# Editing a minibinder against a metal-dependent phosphohydrolase

Our target is a metal-dependent phosphohydrolase from Eubacteriaceae: MNRVMKVEGLLLEKIRYYDDKEFEREYPIDFEIVHMSSSAAIGRILAKKRGVNSEIASIACILHDYGRIVTGLQENHASAAYEPVKSILEECGNFTEEEIETIATAAKNHSSKNIIGEPIDEIVKDADVFDCWQYDIPMKRPEQKIRLEKVIKELI

Our starting minibinder is: DDDDEDEIVIKSIVKRIKSLDLSDIDSLISYVDALQQLLELFDESSDDFDDDVFDVLFNFRPKVRKHIKNKGFTIDI

Folding the sequences together gives this model.
């Protein structure tokens, strides 16, 4: 079983655990479930077009909203992802410290749509806006719209 | 013939995705698992996917959106 499938399976277990009604969620949990996988599909395709590691890109996209999954809250959800992402990758096993840092940093940075980060960071940010747009989630900030326009031109 | 077997599996996965009712969390998880299985068969060196595969990868999300419980998306991504 490859690492992408293992991470997806483990995150789905965590989502089922957090899919109780003990606290209010700002995004529907069913959106969280589909967005992790469909954003990873976009991220994998972008990684292949850009010559970036598609396995790492896929995993970073799968995990990018894990902070919001754990807390149910949008507030600081990108920075809230850093430690949980490191923890779930350690639980999965077979990741180097460098790989864990790359993925956790991409998740931490993904809300900064106005900043150009590392190649994996950019894939996560681009996959995020494209996937959300396809689910009819509005782009509220100008930098999101600018990023989305560029990604649409690259993919379509 | 390995290429023929992969094509049969890909077509089966696409049919499964399109047949899901998406009405509950287990059906959504089935969609997620099928999409990931499809991506594992993706040939990095080829863009010659039939239109049904392209549709599932790029155009299927509006159909999925109709089945997501709508609490209003007010948060900034």
């Amino acid at each position: 079983m490859n690492r992408v499938m293992k991470v997806e399976g483990l995150l789905l277990e965590k989502i089922r655990y957090y899919d109780d009604k003990e606290f209010e969620r700002e995004y529907p949990i069913d959106f969280e479930i589909v967005h992790m996988s469909s954003s990873a599909a976009i991220g994998r395709i972008l990684a292949k077009k850009r010559g970036v590691n598609s396995e790492i890109a896929s995993i970073a996209c799968i995990l990018h909203d894990y902070g919001r999954i754990v807390t149910g809250l949008q507030e600081n959800h990108a920075s809230a992802a850093y430690e949980p992402v490191k923890s779930i990758l350690e639980e999965c096993g077979n990741f180097t410290e460098e790989e864990i840092e790359t993925i956790a940093t991409a998740a931490k940075n993904h809300s900064s749509k106005n900043i150009i980060g590392e190649p994996i960071d950019e894939i996560v940010k681009d996959a995020d806006v494209f996937d959300c747009w396809q689910y009819d989630i509005p782009m509220k900030r100008p930098e999101q719209k600018i990023r989305l326009e560029k990604v649409i031109k690259e993919l379509i | 013939d390995d290429d023929d077997e992969d094509e049969i599996v890909i077509k089966s996965i696409v049919k499964r995705i399109k047949s899901l009712d998406l009405s509950d969390i287990d059906s959504l998880i089935s969609y997620v698992d099928a999409l990931q299985q499809l991506l594992e068969l993706f040939d990095e060196s080829s863009d010659d996917f039939d239109d049904d595969v392209f549709d599932v990868l790029f155009n299927f999300r509006p159909k999925v959106r109709k089945h997501i419980k709508n609490k209003g998306f007010t948060i900034d991504i």

Every structure and outcome here is a computed prediction, with no laboratory measurement behind it.

## The binder's third helix and tail

The first trial makes two binder edits, R61K and F73M, and scores below the starting design. Lys61 keeps the salt bridge to target Asp131 but loses arginine's hydrogen bonds to target Gln134 and the Ser38 backbone. Met73 touches the same residues as Phe73. The lost bonds may matter, though paired edits leave the cause open. The start remains our template, the best design so far.

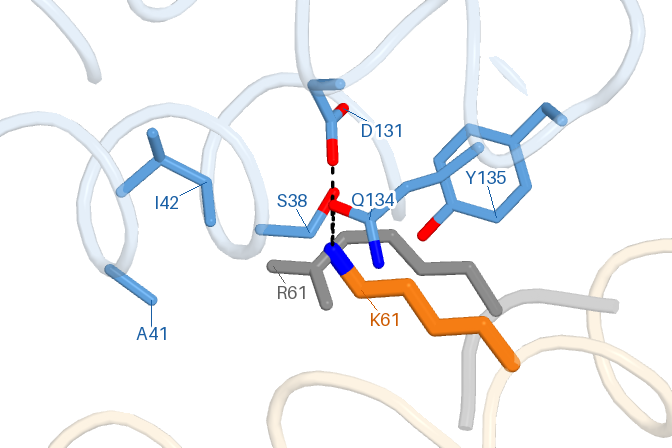
R61K near target Ser38, Asp131 and Gln134, with the old side chain gray, the new one orange and target residues blue. The close-ups each come from a single predicted structure, whose polar contacts are dashed; a bond that most other predictions lack is treated as absent in the text.

Trial 2, F58R with K71R, is predicted to boost binding greatly. Lys71 had no lasting contact, whereas Arg71 lies against target Pro28 and forms a salt bridge with target Asp30. Arg58 gives up phenylalanine's packing against target Ile42, Ile45 and Phe130 and finds no stable partner. The new bridge plausibly helps, but the contacts don't explain why losing that packing is tolerated. Both edits enter the template.

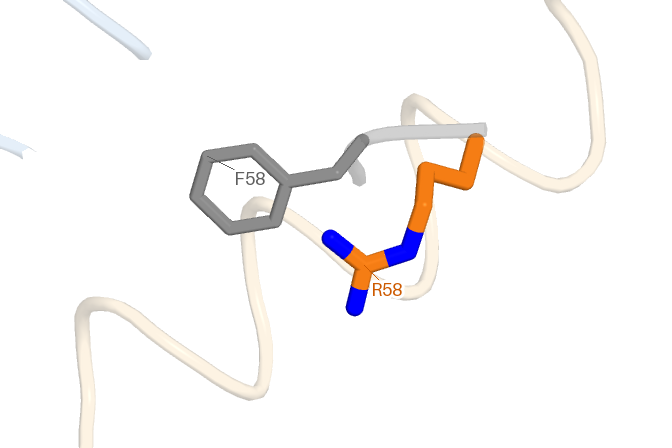
F58R, with the old binder laid onto the new pose and no target residue near enough to draw.

## The central helical face and its neighbours

With V32L and L57Q, trial 3 scores far below the template. Binder Val32 sat among target Glu8, Leu12, Ile33 and Ser37, and binder Leu57 against target Ser38 and Ile42. The edited binder cannot be placed reliably, so we have no new contacts to interpret, and we keep neither edit.

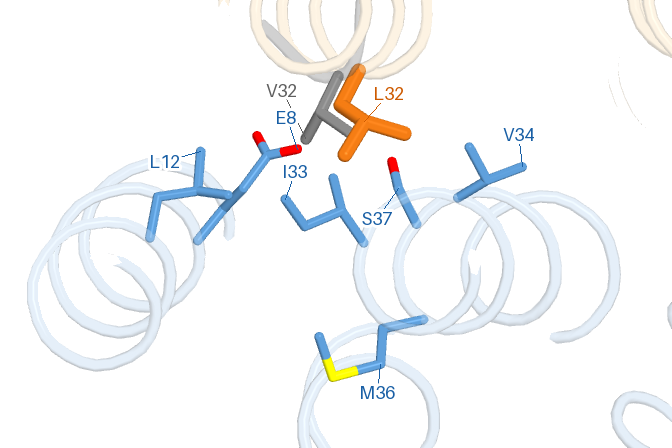
V32L, with target Glu8, Leu12, Ile33 and Ser37.

Trial 4 pairs V32L with I75L and is predicted to diminish binding sharply. Leu32 trades target Glu8 for Met36. In the binder's tail, Leu75 retains target Tyr27, Phe31 and Ile137 and adds Cys132. Both sites stay hydrophobic, so these contacts offer no clear explanation. The template stands.

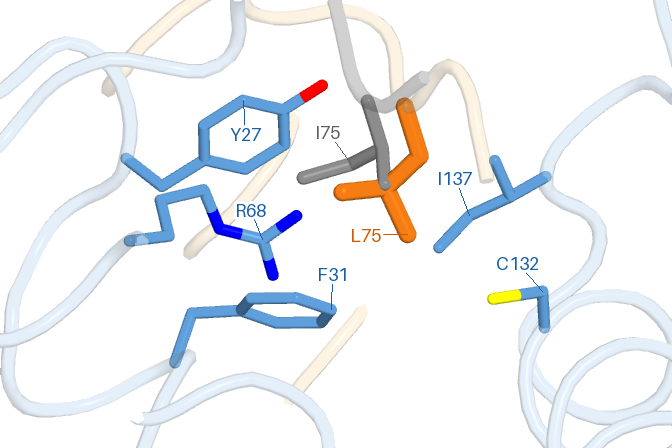
I75L beside target Tyr27, Phe31, Cys132 and Ile137.

In trial 5, L57Q and R61A score far below the template and are dropped. Gln57 hydrogen-bonds to the backbone of target Ser38 but loses leucine's contact with target Ile42. Ala61 still touches target Tyr135, without arginine's hydrogen bond to the target's Gln134 backbone. One new polar bond may be poor compensation for these losses.

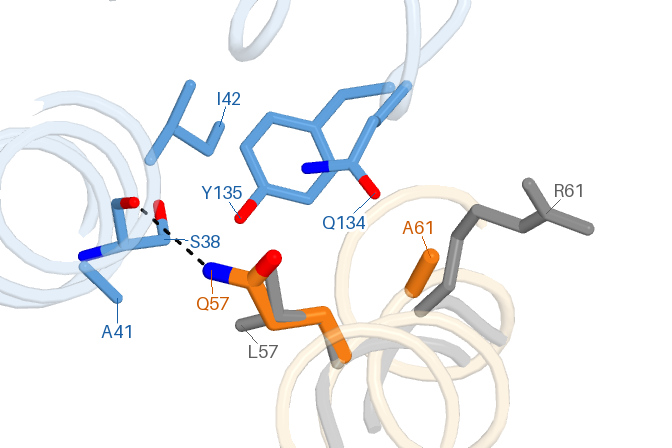
L57Q and R61A, with target Ser38, Ile42, Gln134 and Tyr135.

## The charged rim and nearby packing

Trial 6 introduces I29E and R65E, which are predicted to diminish binding greatly. Ile29 lay against target Leu12 and Arg16; Glu29 keeps the first and forms a salt bridge with the second. At binder position 65, however, a salt bridge to target Asp136 becomes a meeting of two negative charges. That repulsion is a likely contributor, and we discard the pair.

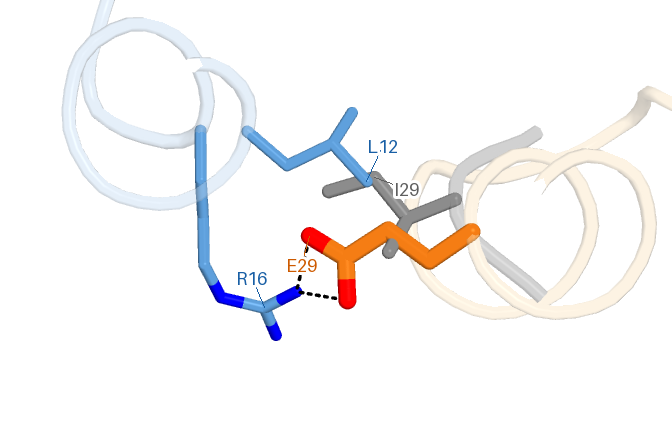
I29E next to target Leu12 and Arg16.

I25V and L39Y, in trial 7, score about level with the template, which stays unchanged. Binder residue 25 shifts its contact from target Ile33 to Asp19, while Tyr39 rests on target Ala41 just as leucine did. There seems to be room for a ring here, with no evident reward.

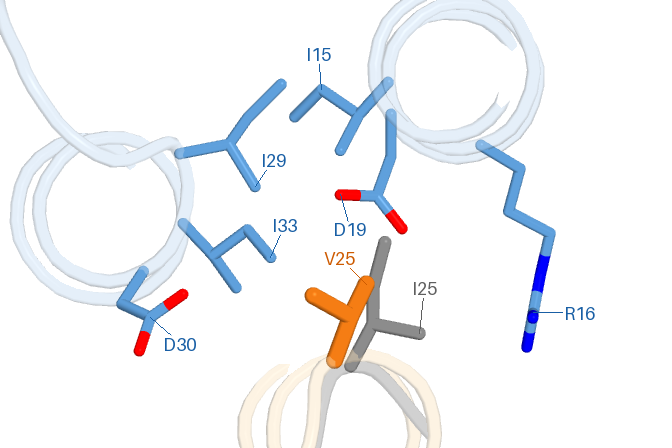
I25V among target residues including Asp19, Ile29 and Ile33.

Trial 8 brings D43A and V64T, and it scores far below the template. Asp43 formed salt bridges with target Arg44 and Lys48, whereas alanine only grazes that arginine. Thr64 keeps valine's neighbours, target Val34 and Tyr135, but puts a hydroxyl into largely nonpolar surroundings. Either change could be costly, and neither is kept.

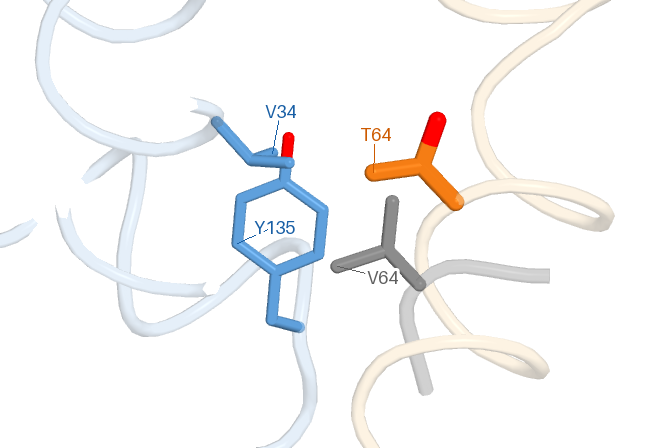
V64T with target Val34 and Tyr135.

## The binder's second helix and tail tip

For trial 9, the edits are L39H and I77M, and they are predicted to diminish binding steeply. His39 adds target Arg44 to the existing Ala41 contact. Met77 retains isoleucine's packing against target Asp128, Val129, Cys132 and Met139, loses Gln144, and moves a backbone hydrogen bond from target Lys113 to Ser111. Histidine's polarity or the shifted tail might be responsible. We stay with the template.

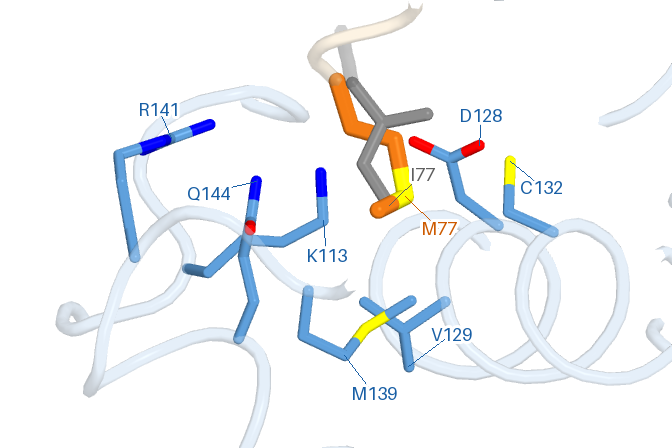
I77M amid target Asp128, Val129, Cys132 and Met139.

Trial 10, L28A with L39M, scores above the template. Ala28 touches target Asp30 and Ile33 as leucine did, suggesting that bulk is unnecessary there. Met39 keeps target Ala41 and reaches target Arg44, with its backbone also hydrogen-bonding to that arginine. A flexible, nonpolar chain may help the helix settle, though we can credit only the pair. Both go forward.

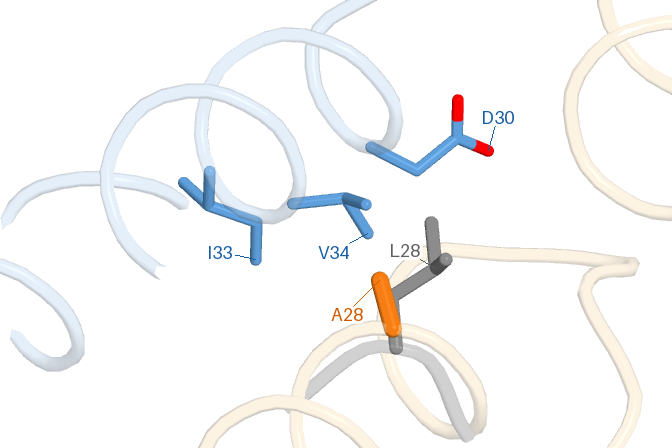
L28A beside target Asp30, Ile33 and Val34.

In trial 11, E40N and D50T leave predicted binding about the same. Asn40 preserves contacts with target Asn2 and Met5, and Thr50 with target Ile45, but the salt bridges to target Arg44 and Lys49 disappear. Apparently some salt bridges are dispensable. The template keeps its two acids.

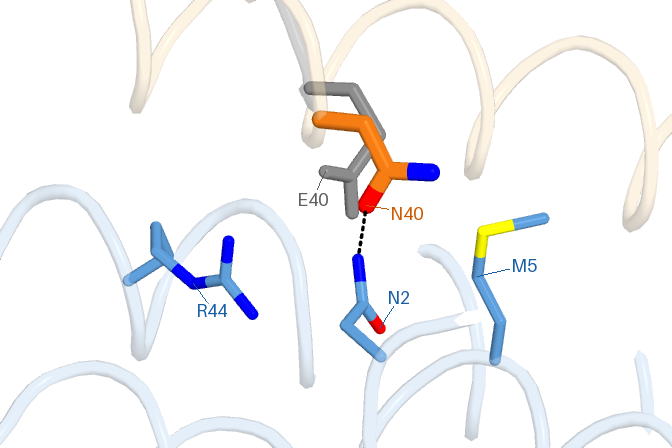
E40N near target Asn2, Met5 and Arg44.

Trial 12 combines V32L with I77M and is predicted to boost binding. Leu32 keeps all of valine's partners, target Glu8, Leu12, Ile33 and Ser37. Where Ile77 rested on target Cys132 and Met139, Met77 also lies against target Lys113, Asp128, Val129 and Gln144, and its backbone now bonds to target Ser111 and Lys113. That fuller fit may help, and both edits join the template. Notice that each appeared earlier in a much poorer design, so the partner edit or the changed template seems to matter.

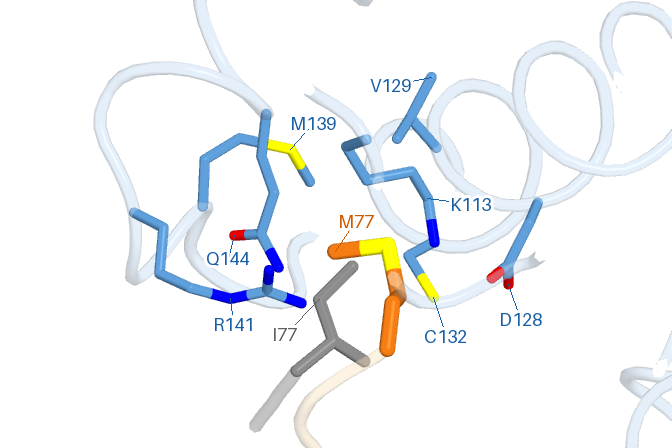
I77M with target Lys113, Val129, Cys132, Met139 and Gln144.

## Along the two binding helices

Next, trial 13 makes Q36M and I68V, scoring far below the template. Met36 keeps glutamine's contacts with target Glu8 and Ile62 and adds Ser37 and Ala40. The shorter Val68 holds target Phe31 but no longer reaches Ile137. The cost could lie in that lost packing or in removing a polar group beside the target's glutamate. Both edits are set aside.

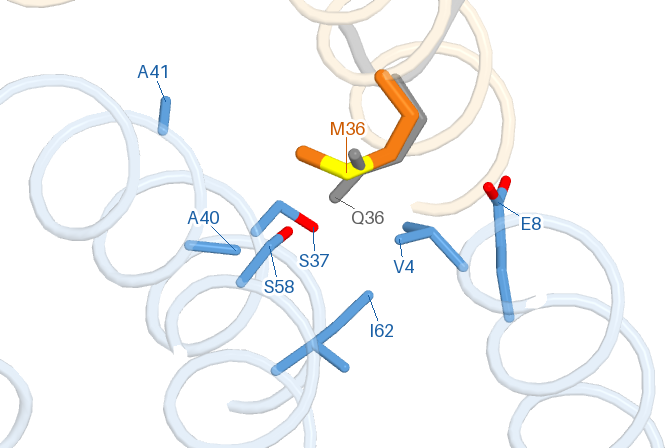
Q36M among target Glu8, Ser37, Ala40 and Ile62.

Trial 14, I29T with R65K, scores on a par with the template and does not replace it. Thr29 keeps target Leu12 while letting go of Arg16. Lys65 loses a hydrogen bond to the target's Gln134 backbone but preserves the salt bridge to target Asp136. Set beside R65E, this suggests that positive charge matters more here than arginine itself.

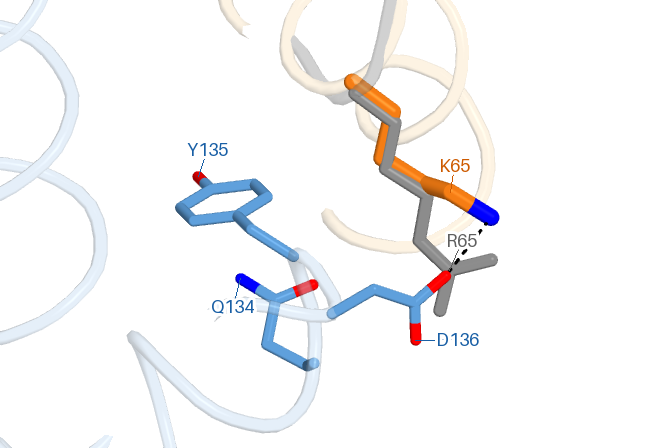
R65K alongside target Gln134, Tyr135 and Asp136.

D48F and L57Q, our trial 15, are predicted to diminish binding heavily. Phe48 finds target Lys48, where aspartate had no regular partner. Gln57 keeps target Ile42 this time and hydrogen-bonds to target Gln134 and the Ser38 backbone. Meanwhile, binder Leu35 loses target Ser37 and Ser38. Burying an amide may cost more than its bonds repay, although the new phenylalanine could also contribute. We keep neither.

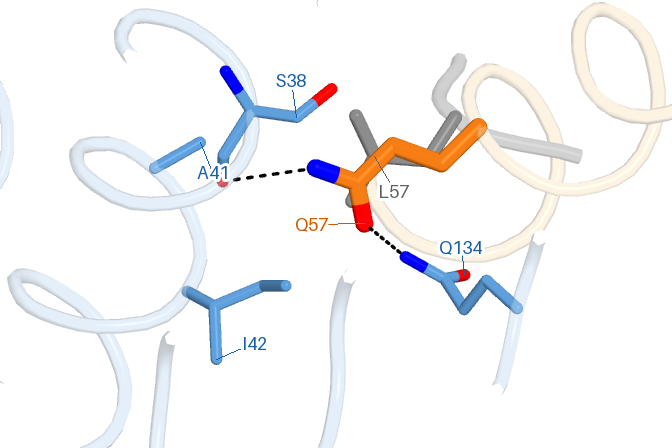
L57Q near target Ser38, Ile42 and Gln134.

Trial 16 applies L35F and E40K, and the design scores far below the template. Leu35 lay over target Ser37 and Ser38; the larger ring moves to target Ser38 and Ala41. Lys40 loses glutamate's hydrogen bond to target Asn2 and its salt bridge to target Arg44. Since the E40N design tolerated losing that bridge, the missing hydrogen bond, reversed charge or bulky ring are likelier causes. The template holds.

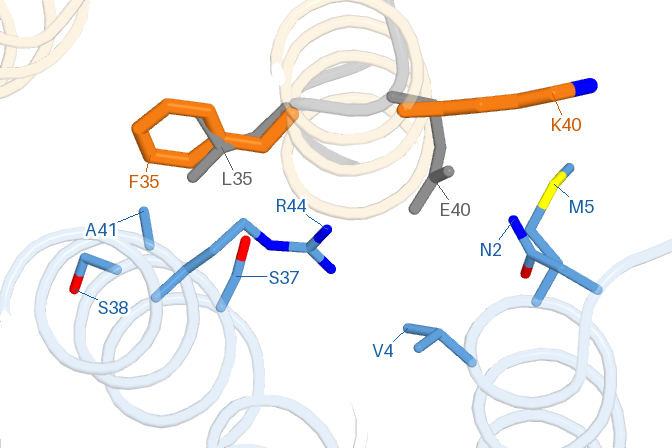
L35F and E40K, with target Asn2, Ser37, Ser38, Ala41 and Arg44.

In trial 17, L22M with L35F is predicted to diminish binding greatly. Met22 adds target Asp30 and Phe31 to leucine's Val34 contact, while Phe35 exchanges target Ser38 for Ala41. In both L35F designs, binder Val64 loses target Val34, hinting that the ring disturbs how the helices sit together. These edits are also left behind.

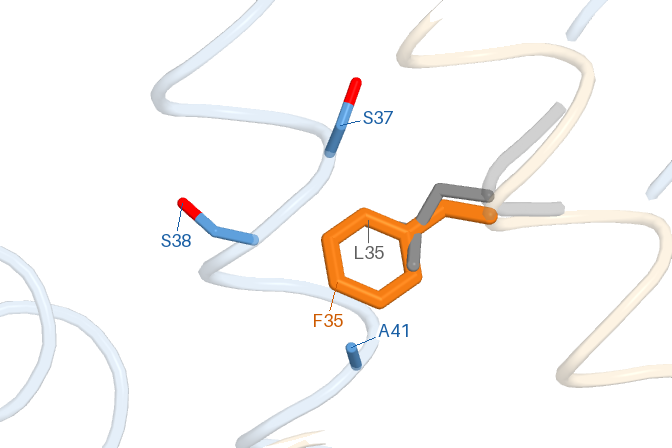
L35F beside target Ser37, Ser38 and Ala41.

## The whole interface

The best design is the template from trial 12, carrying L28A, V32L, L39M, F58R, K71R and I77M. It scores far above the start, and its interface is modelled with confidence.

Its sequence is: DDDDEDEIVIKSIVKRIKSLDLSDIDSAISYLDALQQLMELFDESSDDFDDDVFDVLRNFRPKVRKHIKNRGFTIDM

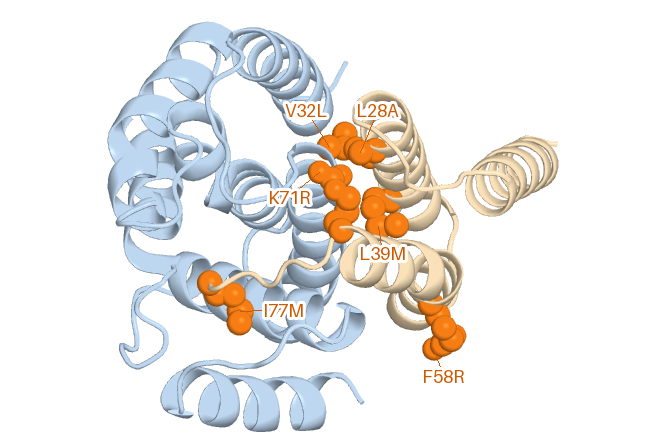
The final complex, with the target pale blue, the binder pale orange and side chains that differ from the start as orange spheres.

So what does this target want? Every edit came with a partner, so these preferences are inferences. The predictions favor a nonpolar centre of moderate size: binder Leu32 against target Leu12 and Ile33, Leu35 over target Ser37 and Ser38, Met39 on target Ala41, and Leu57 against target Ile42. Binder Val64 and Ile68 cover the target's Phe31, Val34, Tyr135 and Ile137, while alanine suffices at binder position 28. The tail extends this hydrophobic surface through binder Phe73, Ile75 and Met77, the last reaching target Val129, Cys132 and Met139.

Around that centre, the predictions favor complementary polar groups: binder Arg71 facing target Asp30, arginine or lysine at 65 facing target Asp136, Asp43 pairing with target Arg44 and Lys48, and Arg61 hydrogen-bonding to target Gln134. Binder positions 40 and 50 accept neutral polar side chains.

The predictions disfavor binders with polar replacements at 57 or 64, histidine at 39, phenylalanine at 35, methionine at 36, leucine at 75, reversed charges at 40 or 65, or shortened side chains at 43, 61 or 68. Extra contacts alone do not assure better predicted binding, so judge each side chain together with the rest of the design.